Nanobody mutations against a Natrialbaceae GCN5-related N-acetyltransferase

The nanobody covered a patch of helices, strands and loops on a GCN5-related N-acetyltransferase from Natrialbaceae, where charged side chains mixed with aromatic and aliphatic ones. All structures and outcomes came from a prediction model and its interface score, not from an assay.

Target sequence: MGEPPSARDDSTLDIASGTASAVRVREATAGDAPTIADIHAAAIRERGSNVYDEHQLEAWLANVHPERYPIDEAGFRVLVAEVGRDDFDDRDDSDDLVGFGLLDLEPSAYGSDTGRIKSIYVRPDAARTGVGTALLDRLEAAAREAGLEQLALTASENAIEFYERQGYEGIDTRTLEMEDGVTLPALRMRKRLD

Starting nanobody: QVQLQESGGGLVQPGGSLRLSCAASGSTFSEYAMGWYRQDPGKGRELVALISERGSTNYAGSVKGRFTISRDNAKNTVYLEMSSLKPEDTAVYYCNAYNSGLGRYVNDFWGQGTQVTVSS

Here is the predicted structure of the unmutated complex.
Amino acid sequence: MGEPPSARDDSTLDIASGTASAVRVREATAGDAPTIADIHAAAIRERGSNVYDEHQLEAWLANVHPERYPIDEAGFRVLVAEVGRDDFDDRDDSDDLVGFGLLDLEPSAYGSDTGRIKSIYVRPDAARTGVGTALLDRLEAAAREAGLEQLALTASENAIEFYERQGYEGIDTRTLEMEDGVTLPALRMRKRLD
Amino acid sequence: QVQLQESGGGLVQPGGSLRLSCAASGSTFSEYAMGWYRQDPGKGRELVALISERGSTNYAGSVKGRFTISRDNAKNTVYLEMSSLKPEDTAVYYCNAYNSGLGRYVNDFWGQGTQVTVSS
């Protein structure tokens, strides 16, 4: 419980163990927005409880809105991760979503060859299952498909090692400003996609 | 840190129009998505409209077709054009800035609010 999103070692996804829980990543649909918001809120609650008191967390959580995710908007990709191998009768997927990722293909702060990963969040109970890696791999693939040459992001301290393992390099430190003068360290990172 | 200041609220008759403005200072405005929220006494804060960093918009169903959000990055300002106003639009309207790309523990920034009252 307090573990960062899937920045840790995955267990082997070797299907030879008989029953496999494969992580599948797909484009989000508008119907996913409430579940995406729930995943986002759970991640805030888990990590934020070490930084904020209950009233601050409630204020933060009140700002998580399903309408804020740019699902089906040009220039963005919103992906969701599902677990489970049996898709045949699983049409209510909201309980199976374990993570999401958000890619900005055309961030205004960067040149036209650079995309920005704006979010990767994994439900705490799905940590160590490879969800973060699966989301990142698919966001990178989407960036390559769009012709981008590199990706940038700003990693919170607990995610730096995860991104380093995925080939991202630190550029410079940032200070994330929170309410009531609280600050958190972060690292701006980048990766070339070639 | 972003500092936000709303203006343009006031008293208007049903069917009337108002334009709200929200001036931002402090940090790079173009890096933030912006929004307008409103709140009646005793109720939670309700989303009204959002505009992404690149200008894509999203509206609450109750205001679609009547309200328009826009932004001017050169002036560090977001606007809410409100038309065909109804008594149920009466509320304190708050400007909001957020950066979903930093996500996890970055708080929103809020203005202090401006009162809109729709009354005959």

Numbering ran sequentially along each chain, without an antibody scheme. At the start, binder CDR2 faced target Phe76, Asp104 and Glu106, while CDR3 reached target Trp60, Arg68, Tyr121 and Leu176.

Trial 1 combined Ser30Gly and Asp108Glu, and predicted affinity fell. Binder Ser30 in CDR1 had made a backbone hydrogen bond to target Ser108, while Asp108 in CDR3 had hydrogen-bonded to target Asn63 and formed a salt bridge with Arg68. Glutamate's extra length may have fitted poorly, but the variant could not be placed reliably.

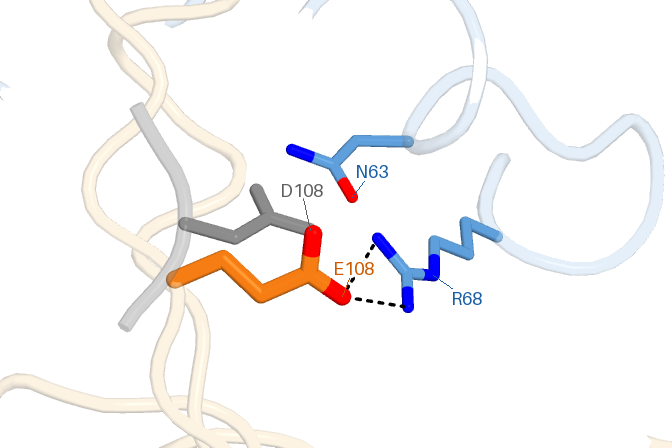
Asp108Glu beside target Asn63 and Arg68, with the old side chain gray, the new one orange and target residues blue. Dashes in these pictures mark polar contacts in a single prediction; some don't hold up in repeat predictions, and the text doesn't count them.

Trial 2, Arg54Asn with Gly101His, was computed to be unfavorable. Binder Arg54 had rested on target Phe76 and formed salt bridges with Asp104 and Glu106, while binder Gly101 had grazed target Lys118 and Ser119. No dependable pose emerged, leaving lost charge and added bulk as possible causes.

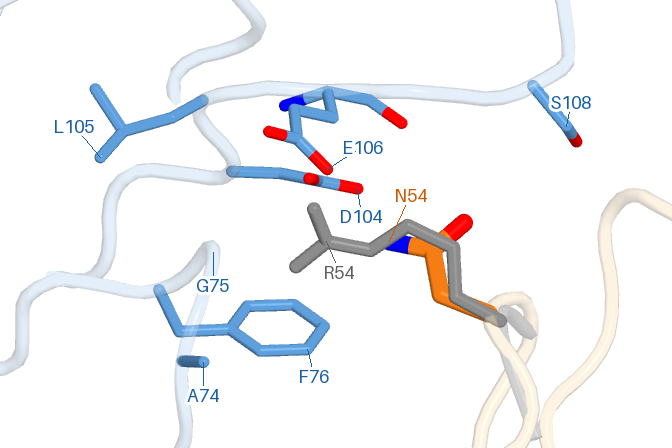
Arg54Asn, overlaid on the earlier pose, near target Phe76, Asp104 and Glu106.

Trial 3, Tyr98Gln with Val106Asn, was inferior by the score. Binder Tyr98 had lain against target Arg68, and Val106 against target Leu176. Polar amides may have replaced that packing poorly, though their placement was uncertain.

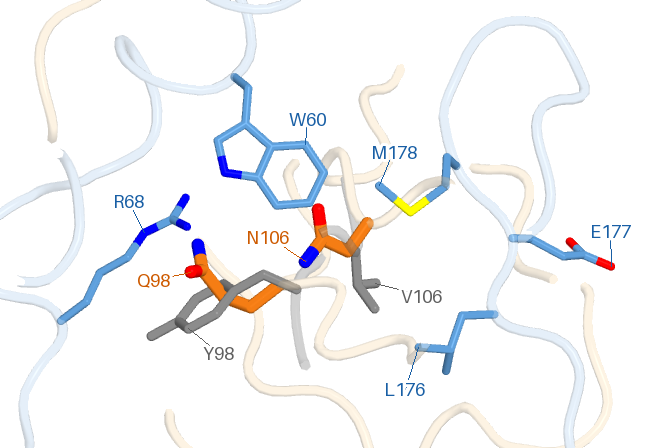
Val106Asn and Tyr98Gln, overlaid on the earlier pose, near target Trp60, Arg68 and Leu176.

Trial 4 paired Arg54Tyr with Arg104Phe and gave a poorer predicted binder. The first mutation removed the charge facing target Asp104 and Glu106. The second replaced a CDR3 arginine that had contacted target Tyr121 near the like-charged Arg47. The model did not settle on new contacts.

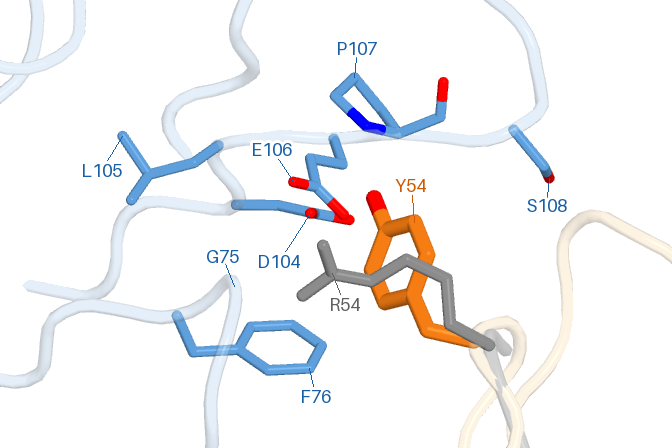
Arg54Tyr, overlaid on the earlier pose, near target Phe76, Asp104 and Glu106.

Trial 5 paired Arg104Phe with Val106Gln, and predicted affinity rose. Binder Phe104 packed against target Ile44, Trp60 and Ser156, and its backbone hydrogen bond moved from target Tyr121 to Trp60. Binder Gln106 made only glancing contacts, giving up target Leu176. Aromatic packing and relief of repulsion from target Arg47 plausibly helped, although neither mutation was tested alone. This variant replaced the starting design as the current lead.

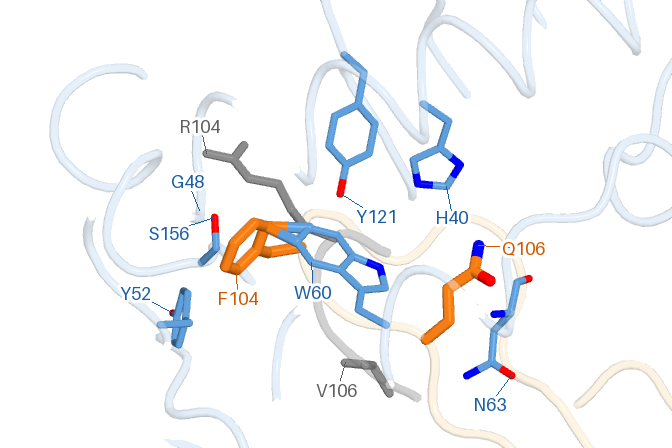
Arg104Phe and Val106Gln near target Trp60, Asn63, Tyr121 and Ser156.

Trial 6, Ser100Phe with Gln106Thr, was superior by the score. Binder Ser100 had offered a backbone hydrogen bond to target Lys118, whereas Phe100 nestled among target His40, Arg68, Tyr69, Leu102 and Lys118. The ring appeared to fill space that serine could not. Binder Thr106 also hydrogen-bonded to target His40, and both mutations were kept.

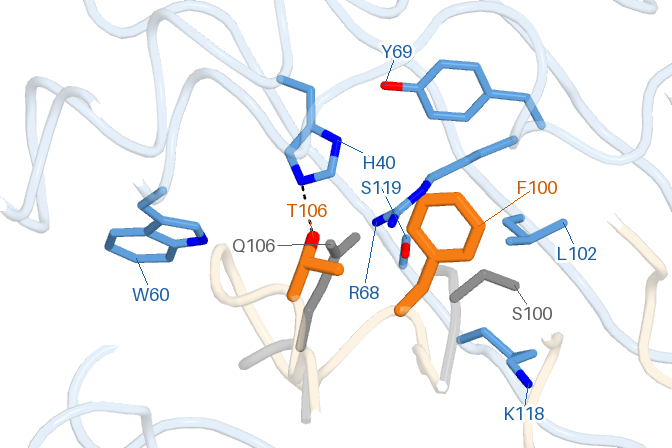
Ser100Phe and Gln106Thr near target His40, Arg68, Tyr69, Leu102 and Lys118.

Trial 7 made the reversions Phe100Ser and Phe104Arg, and predicted affinity fell. The pose shifted, and binder Ser100 held only target Lys118. Binder Phe104 had by then contacted target Ala43, Ile44, Arg47, Trp60 and Tyr121, but Arg104 reached only target Leu176. This suggested that the rings, as a pair, anchored CDR3.

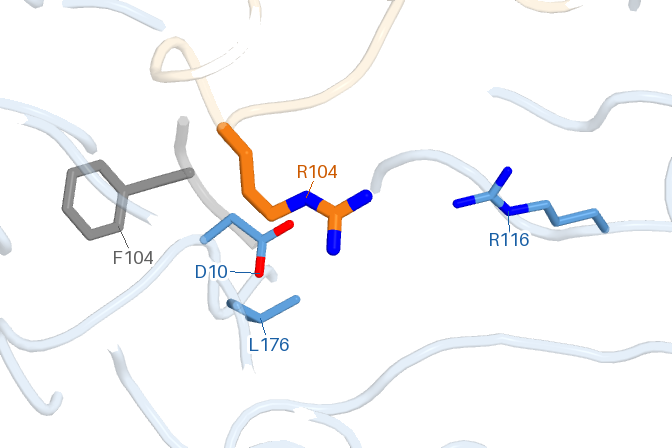
Phe104Arg near target Asp10, Arg116 and Leu176, with the old binder overlaid on the new pose.

Trial 8 combined Arg54His, Tyr105Gly and Asn107Leu, giving a better predicted binder. Binder His54 lost the salt bridges but hydrogen-bonded to target Asp104 and fitted against Gly75, Phe76 and Glu106. Binder Gly105 shed packing with target Trp60 and Leu184 while retaining its backbone bond to Tyr121, and binder Leu107 made a nonpolar contact with target Met178. All three joined the current lead, their separate contributions unresolved.

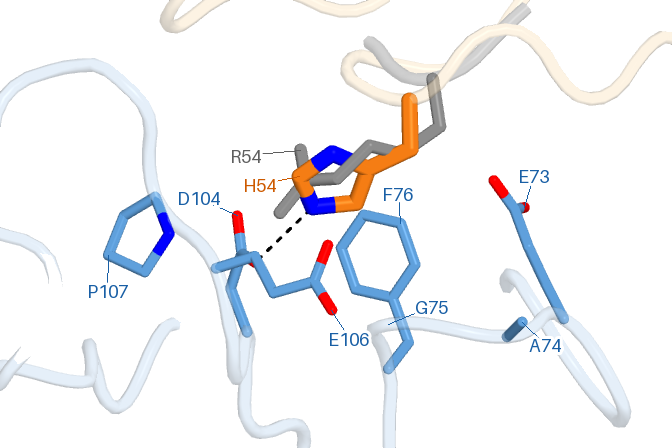
Arg54His near target Gly75, Phe76, Asp104 and Glu106.

Trial 9, with His54Tyr, Phe100Leu and Gly105Ser, was computed to be strongly unfavorable. It replaced the histidine bonded to target Asp104, the ring beside target His40 and Tyr69, and the flexible glycine bonded to target Tyr121. Without a trustworthy pose, the cause remained open.

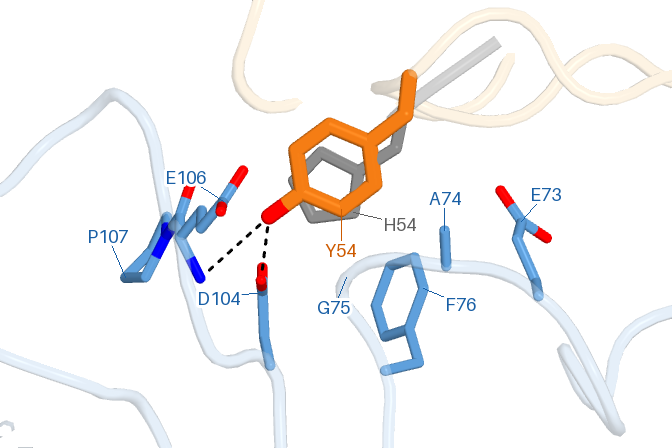
His54Tyr near target Gly75, Phe76, Asp104 and Glu106.

Trial 10 introduced Thr106Tyr and Asp108Asn, and predicted affinity fell sharply. Binder Tyr106, like the threonine in the current lead, only brushed the target. Binder Asn108 hydrogen-bonded to target Asn63 and Glu179 but lost the salt bridge to Arg68, which also lost contact with binder Phe100. Neutral hydrogen bonds may have been a poor exchange for that charge pair.

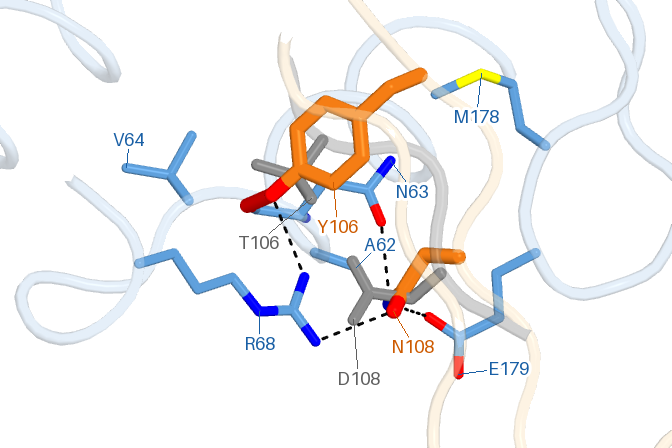
Thr106Tyr and Asp108Asn near target Asn63, Arg68 and Glu179, with the old binder overlaid on the new pose.

Trial 11, Asn96Tyr with Tyr98Asp, was far inferior by the score. Both original residues had engaged target Arg68, Asn96 by a hydrogen bond and Tyr98 by packing. An acid might have been expected to suit arginine, so shape perhaps mattered more here, but no reliable pose supported an explanation.

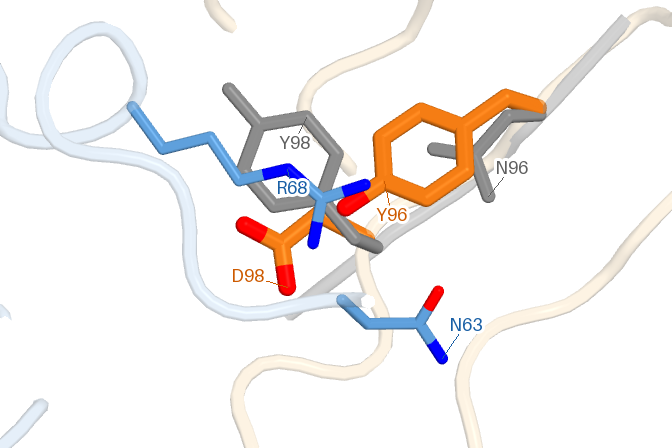
Tyr98Asp and Asn96Tyr, overlaid on the earlier pose, near target Asn63 and Arg68.

Trial 12, His54Leu with Gly103Trp, produced a much poorer predicted binder. Leucine could not reproduce histidine's hydrogen bond to target Asp104, and tryptophan may have crowded the loop where binder Gly103 had bonded to target Tyr121. The new arrangement was uncertain.

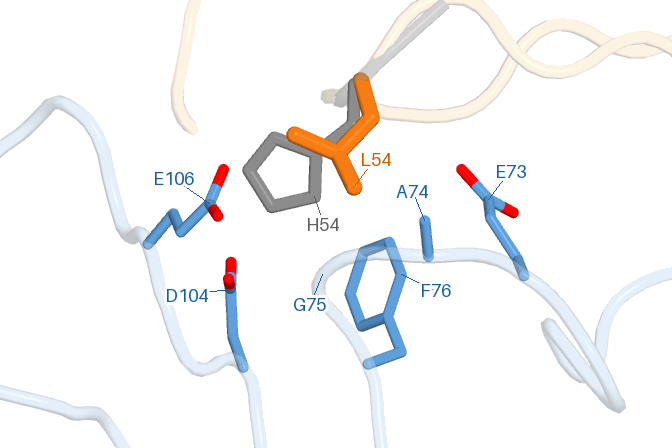
His54Leu, overlaid on the earlier pose, near target Phe76, Asp104 and Glu106.

Trial 13 combined His54Tyr, Gly101Ala and Gly105Arg, and predicted affinity fell steeply. Besides replacing the partner of target Asp104, it added side chains to glycines whose backbones had bonded to target Lys118 and Tyr121. Crowding was plausible, but the model found no convincing placement.

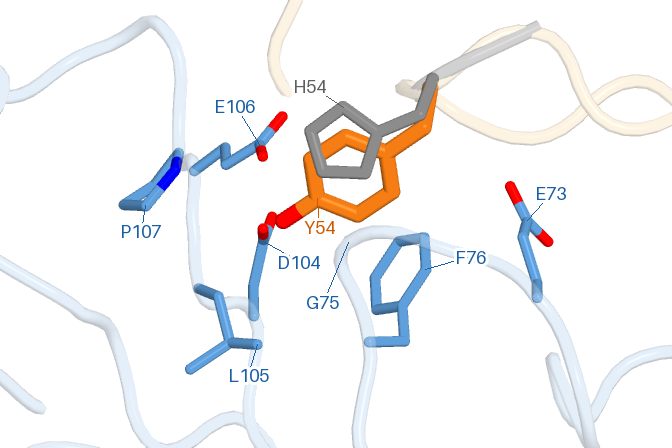
His54Tyr, overlaid on the earlier pose, near target Glu73, Phe76 and Asp104.

Trial 14, Phe100Pro with Thr106Ser, was computed to be highly unfavorable. Binder Pro100 skimmed target Lys118 and Ser119, leaving the pocket at target His40, Arg68, Tyr69 and Leu102. Binder Ser106 had no steady partner. Since threonine's contacts had been light, losing the ring seemed the likelier cause.

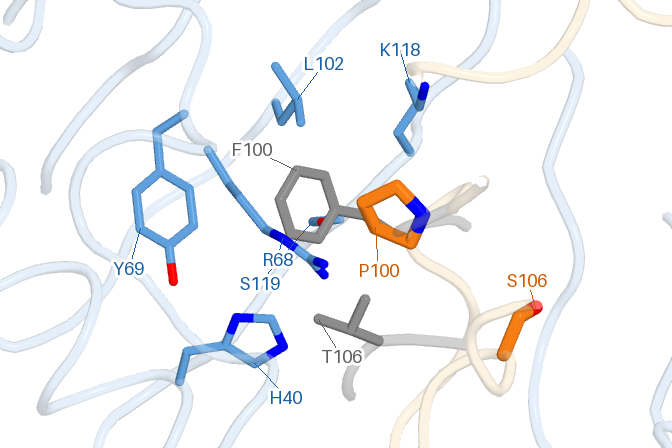
Phe100Pro and Thr106Ser near target His40, Arg68, Tyr69 and Lys118.

Trial 15, Asn58Lys with Leu102Thr, was computed to be favorable. Binder Asn58 in CDR2 had hardly reached target Glu67, whereas the longer lysine hydrogen-bonded to the backbone of target Glu67 and Tyr69. Binder position 102 traded packing against target Leu176 for backbone-to-backbone bonds with Thr154 and Ser156. Binder Gly101 took over from Gly103 in bonding to target Tyr121, and binder Trp110 gained a bond to target Glu179. Either mutation could have helped, and both entered the current lead.

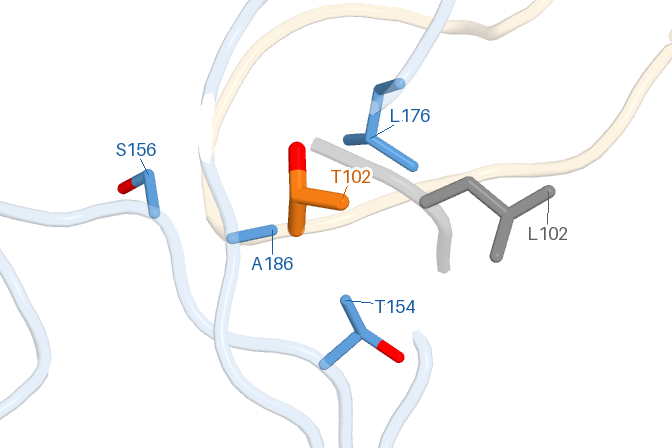
Leu102Thr near target Thr154, Ser156 and Leu176, with the old binder overlaid on the new pose.

Trial 16, with Ser52Tyr, His54Lys and Phe100Asp, was far inferior by the score. Binder Ser52 and His54 had hydrogen-bonded to target Glu73 and Asp104, respectively. Disturbing those bonds, or putting a small acid in phenylalanine's pocket, could have been costly, but the pose was too uncertain to tell.

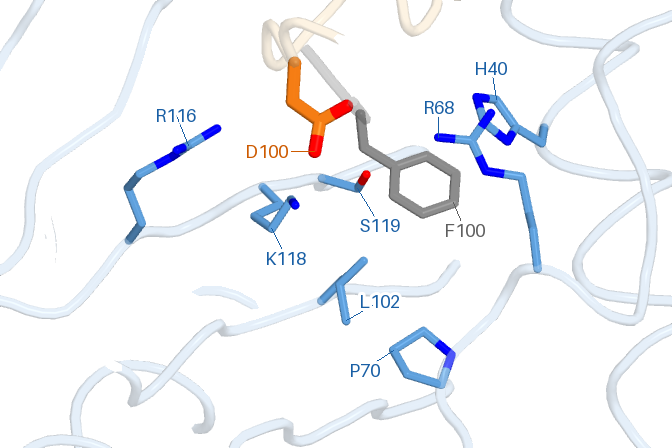
Phe100Asp near target His40, Arg68, Leu102 and Lys118.

Trial 17 combined Phe100Leu, Gly101Leu and Thr106Tyr, yielding a poorer predicted binder. Binder Leu100 met the pocket only loosely, while Leu101 kept the backbone bond to target Tyr121. Binder Tyr106 exchanged a backbone bond to target Trp60 for packing with His40, Asn63, Val64 and Arg68 and a bond to Tyr69. These gains apparently did not offset the looser pocket and the shift of binder Thr102 from target Thr154 and Ser156 to Lys118.

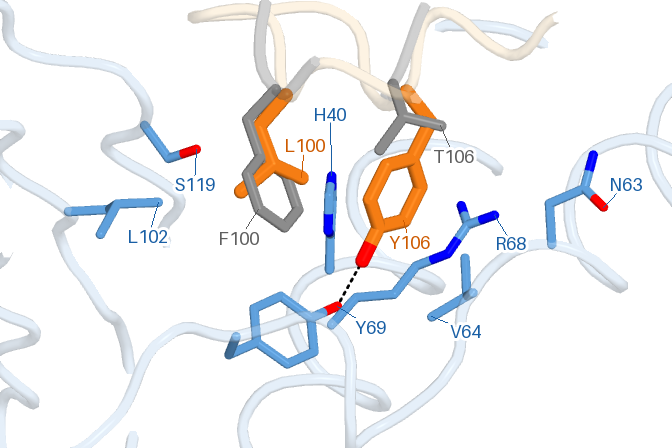
Phe100Leu and Thr106Tyr near target His40, Asn63, Arg68 and Tyr69.

Trial 18 introduced Phe100Glu, Asp108Tyr and Phe109Arg, and predicted affinity fell greatly. Binder Glu100 contacted target Arg116 and Lys118 but left the rest of the pocket. Binder Tyr108 lay against target Trp60 and Asn63 without the Arg68 salt bridge. A new bridge from binder Arg109 to target Glu177 seemed insufficient compensation.

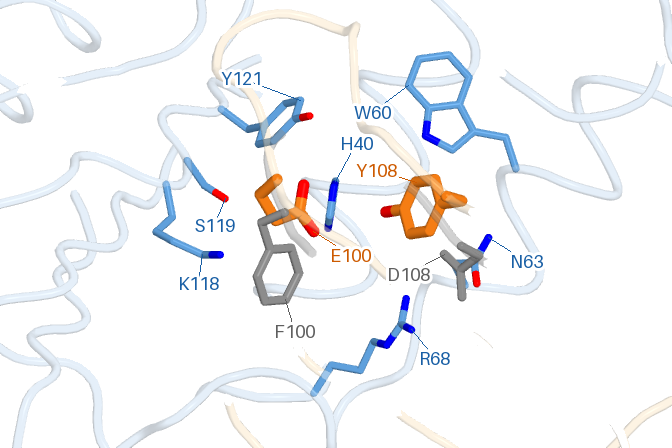
Phe100Glu and Asp108Tyr near target Trp60, Asn63, Arg68 and Lys118.

The best design came from trial 15 and was a far better predicted binder than the start, with a confidently modelled interface. It carried Arg54His, Asn58Lys, Ser100Phe, Leu102Thr, Arg104Phe, Tyr105Gly, Val106Thr and Asn107Leu.

Final nanobody: QVQLQESGGGLVQPGGSLRLSCAASGSTFSEYAMGWYRQDPGKGRELVALISEHGSTKYAGSVKGRFTISRDNAKNTVYLEMSSLKPEDTAVYYCNAYNFGTGFGTLDFWGQGTQVTVSS

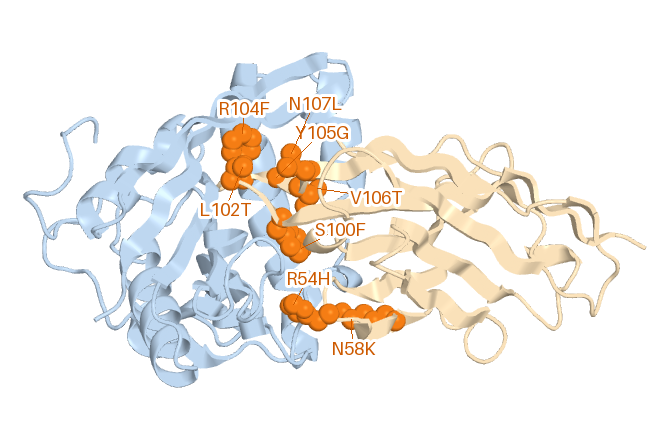
The final complex, with the target pale blue, the binder pale orange and side chains that differ from the start as orange spheres.

Although mutations were always tested in groups, the predictions favored a CDR3 with nonpolar anchors: Phe100 in the pocket at target His40, Arg68 and Tyr69, Phe104 against target Trp60, and Leu107 against target Leu176 and Met178. They also favored small residues at binder positions 101, 102, 105 and 106, whose backbones bonded to target Tyr121, Thr154, Ser156 and Trp60. Target Arg68 was best surrounded by binder Tyr37, Asn96, Tyr98 and a short acid, Asp108. In CDR2, the preferred combination placed His54 by target Phe76 and Asp104, and Lys58 within reach of the target backbone.

The predictions disfavored combinations that replaced binder Phe100, Tyr98 or Asp108, put tyrosine at binder position 54 or 106, or enlarged the CDR3 glycines. Extra contacts elsewhere did not rescue predicted affinity in variants that gave up the aromatic fit in the pocket or the salt bridge to target Arg68.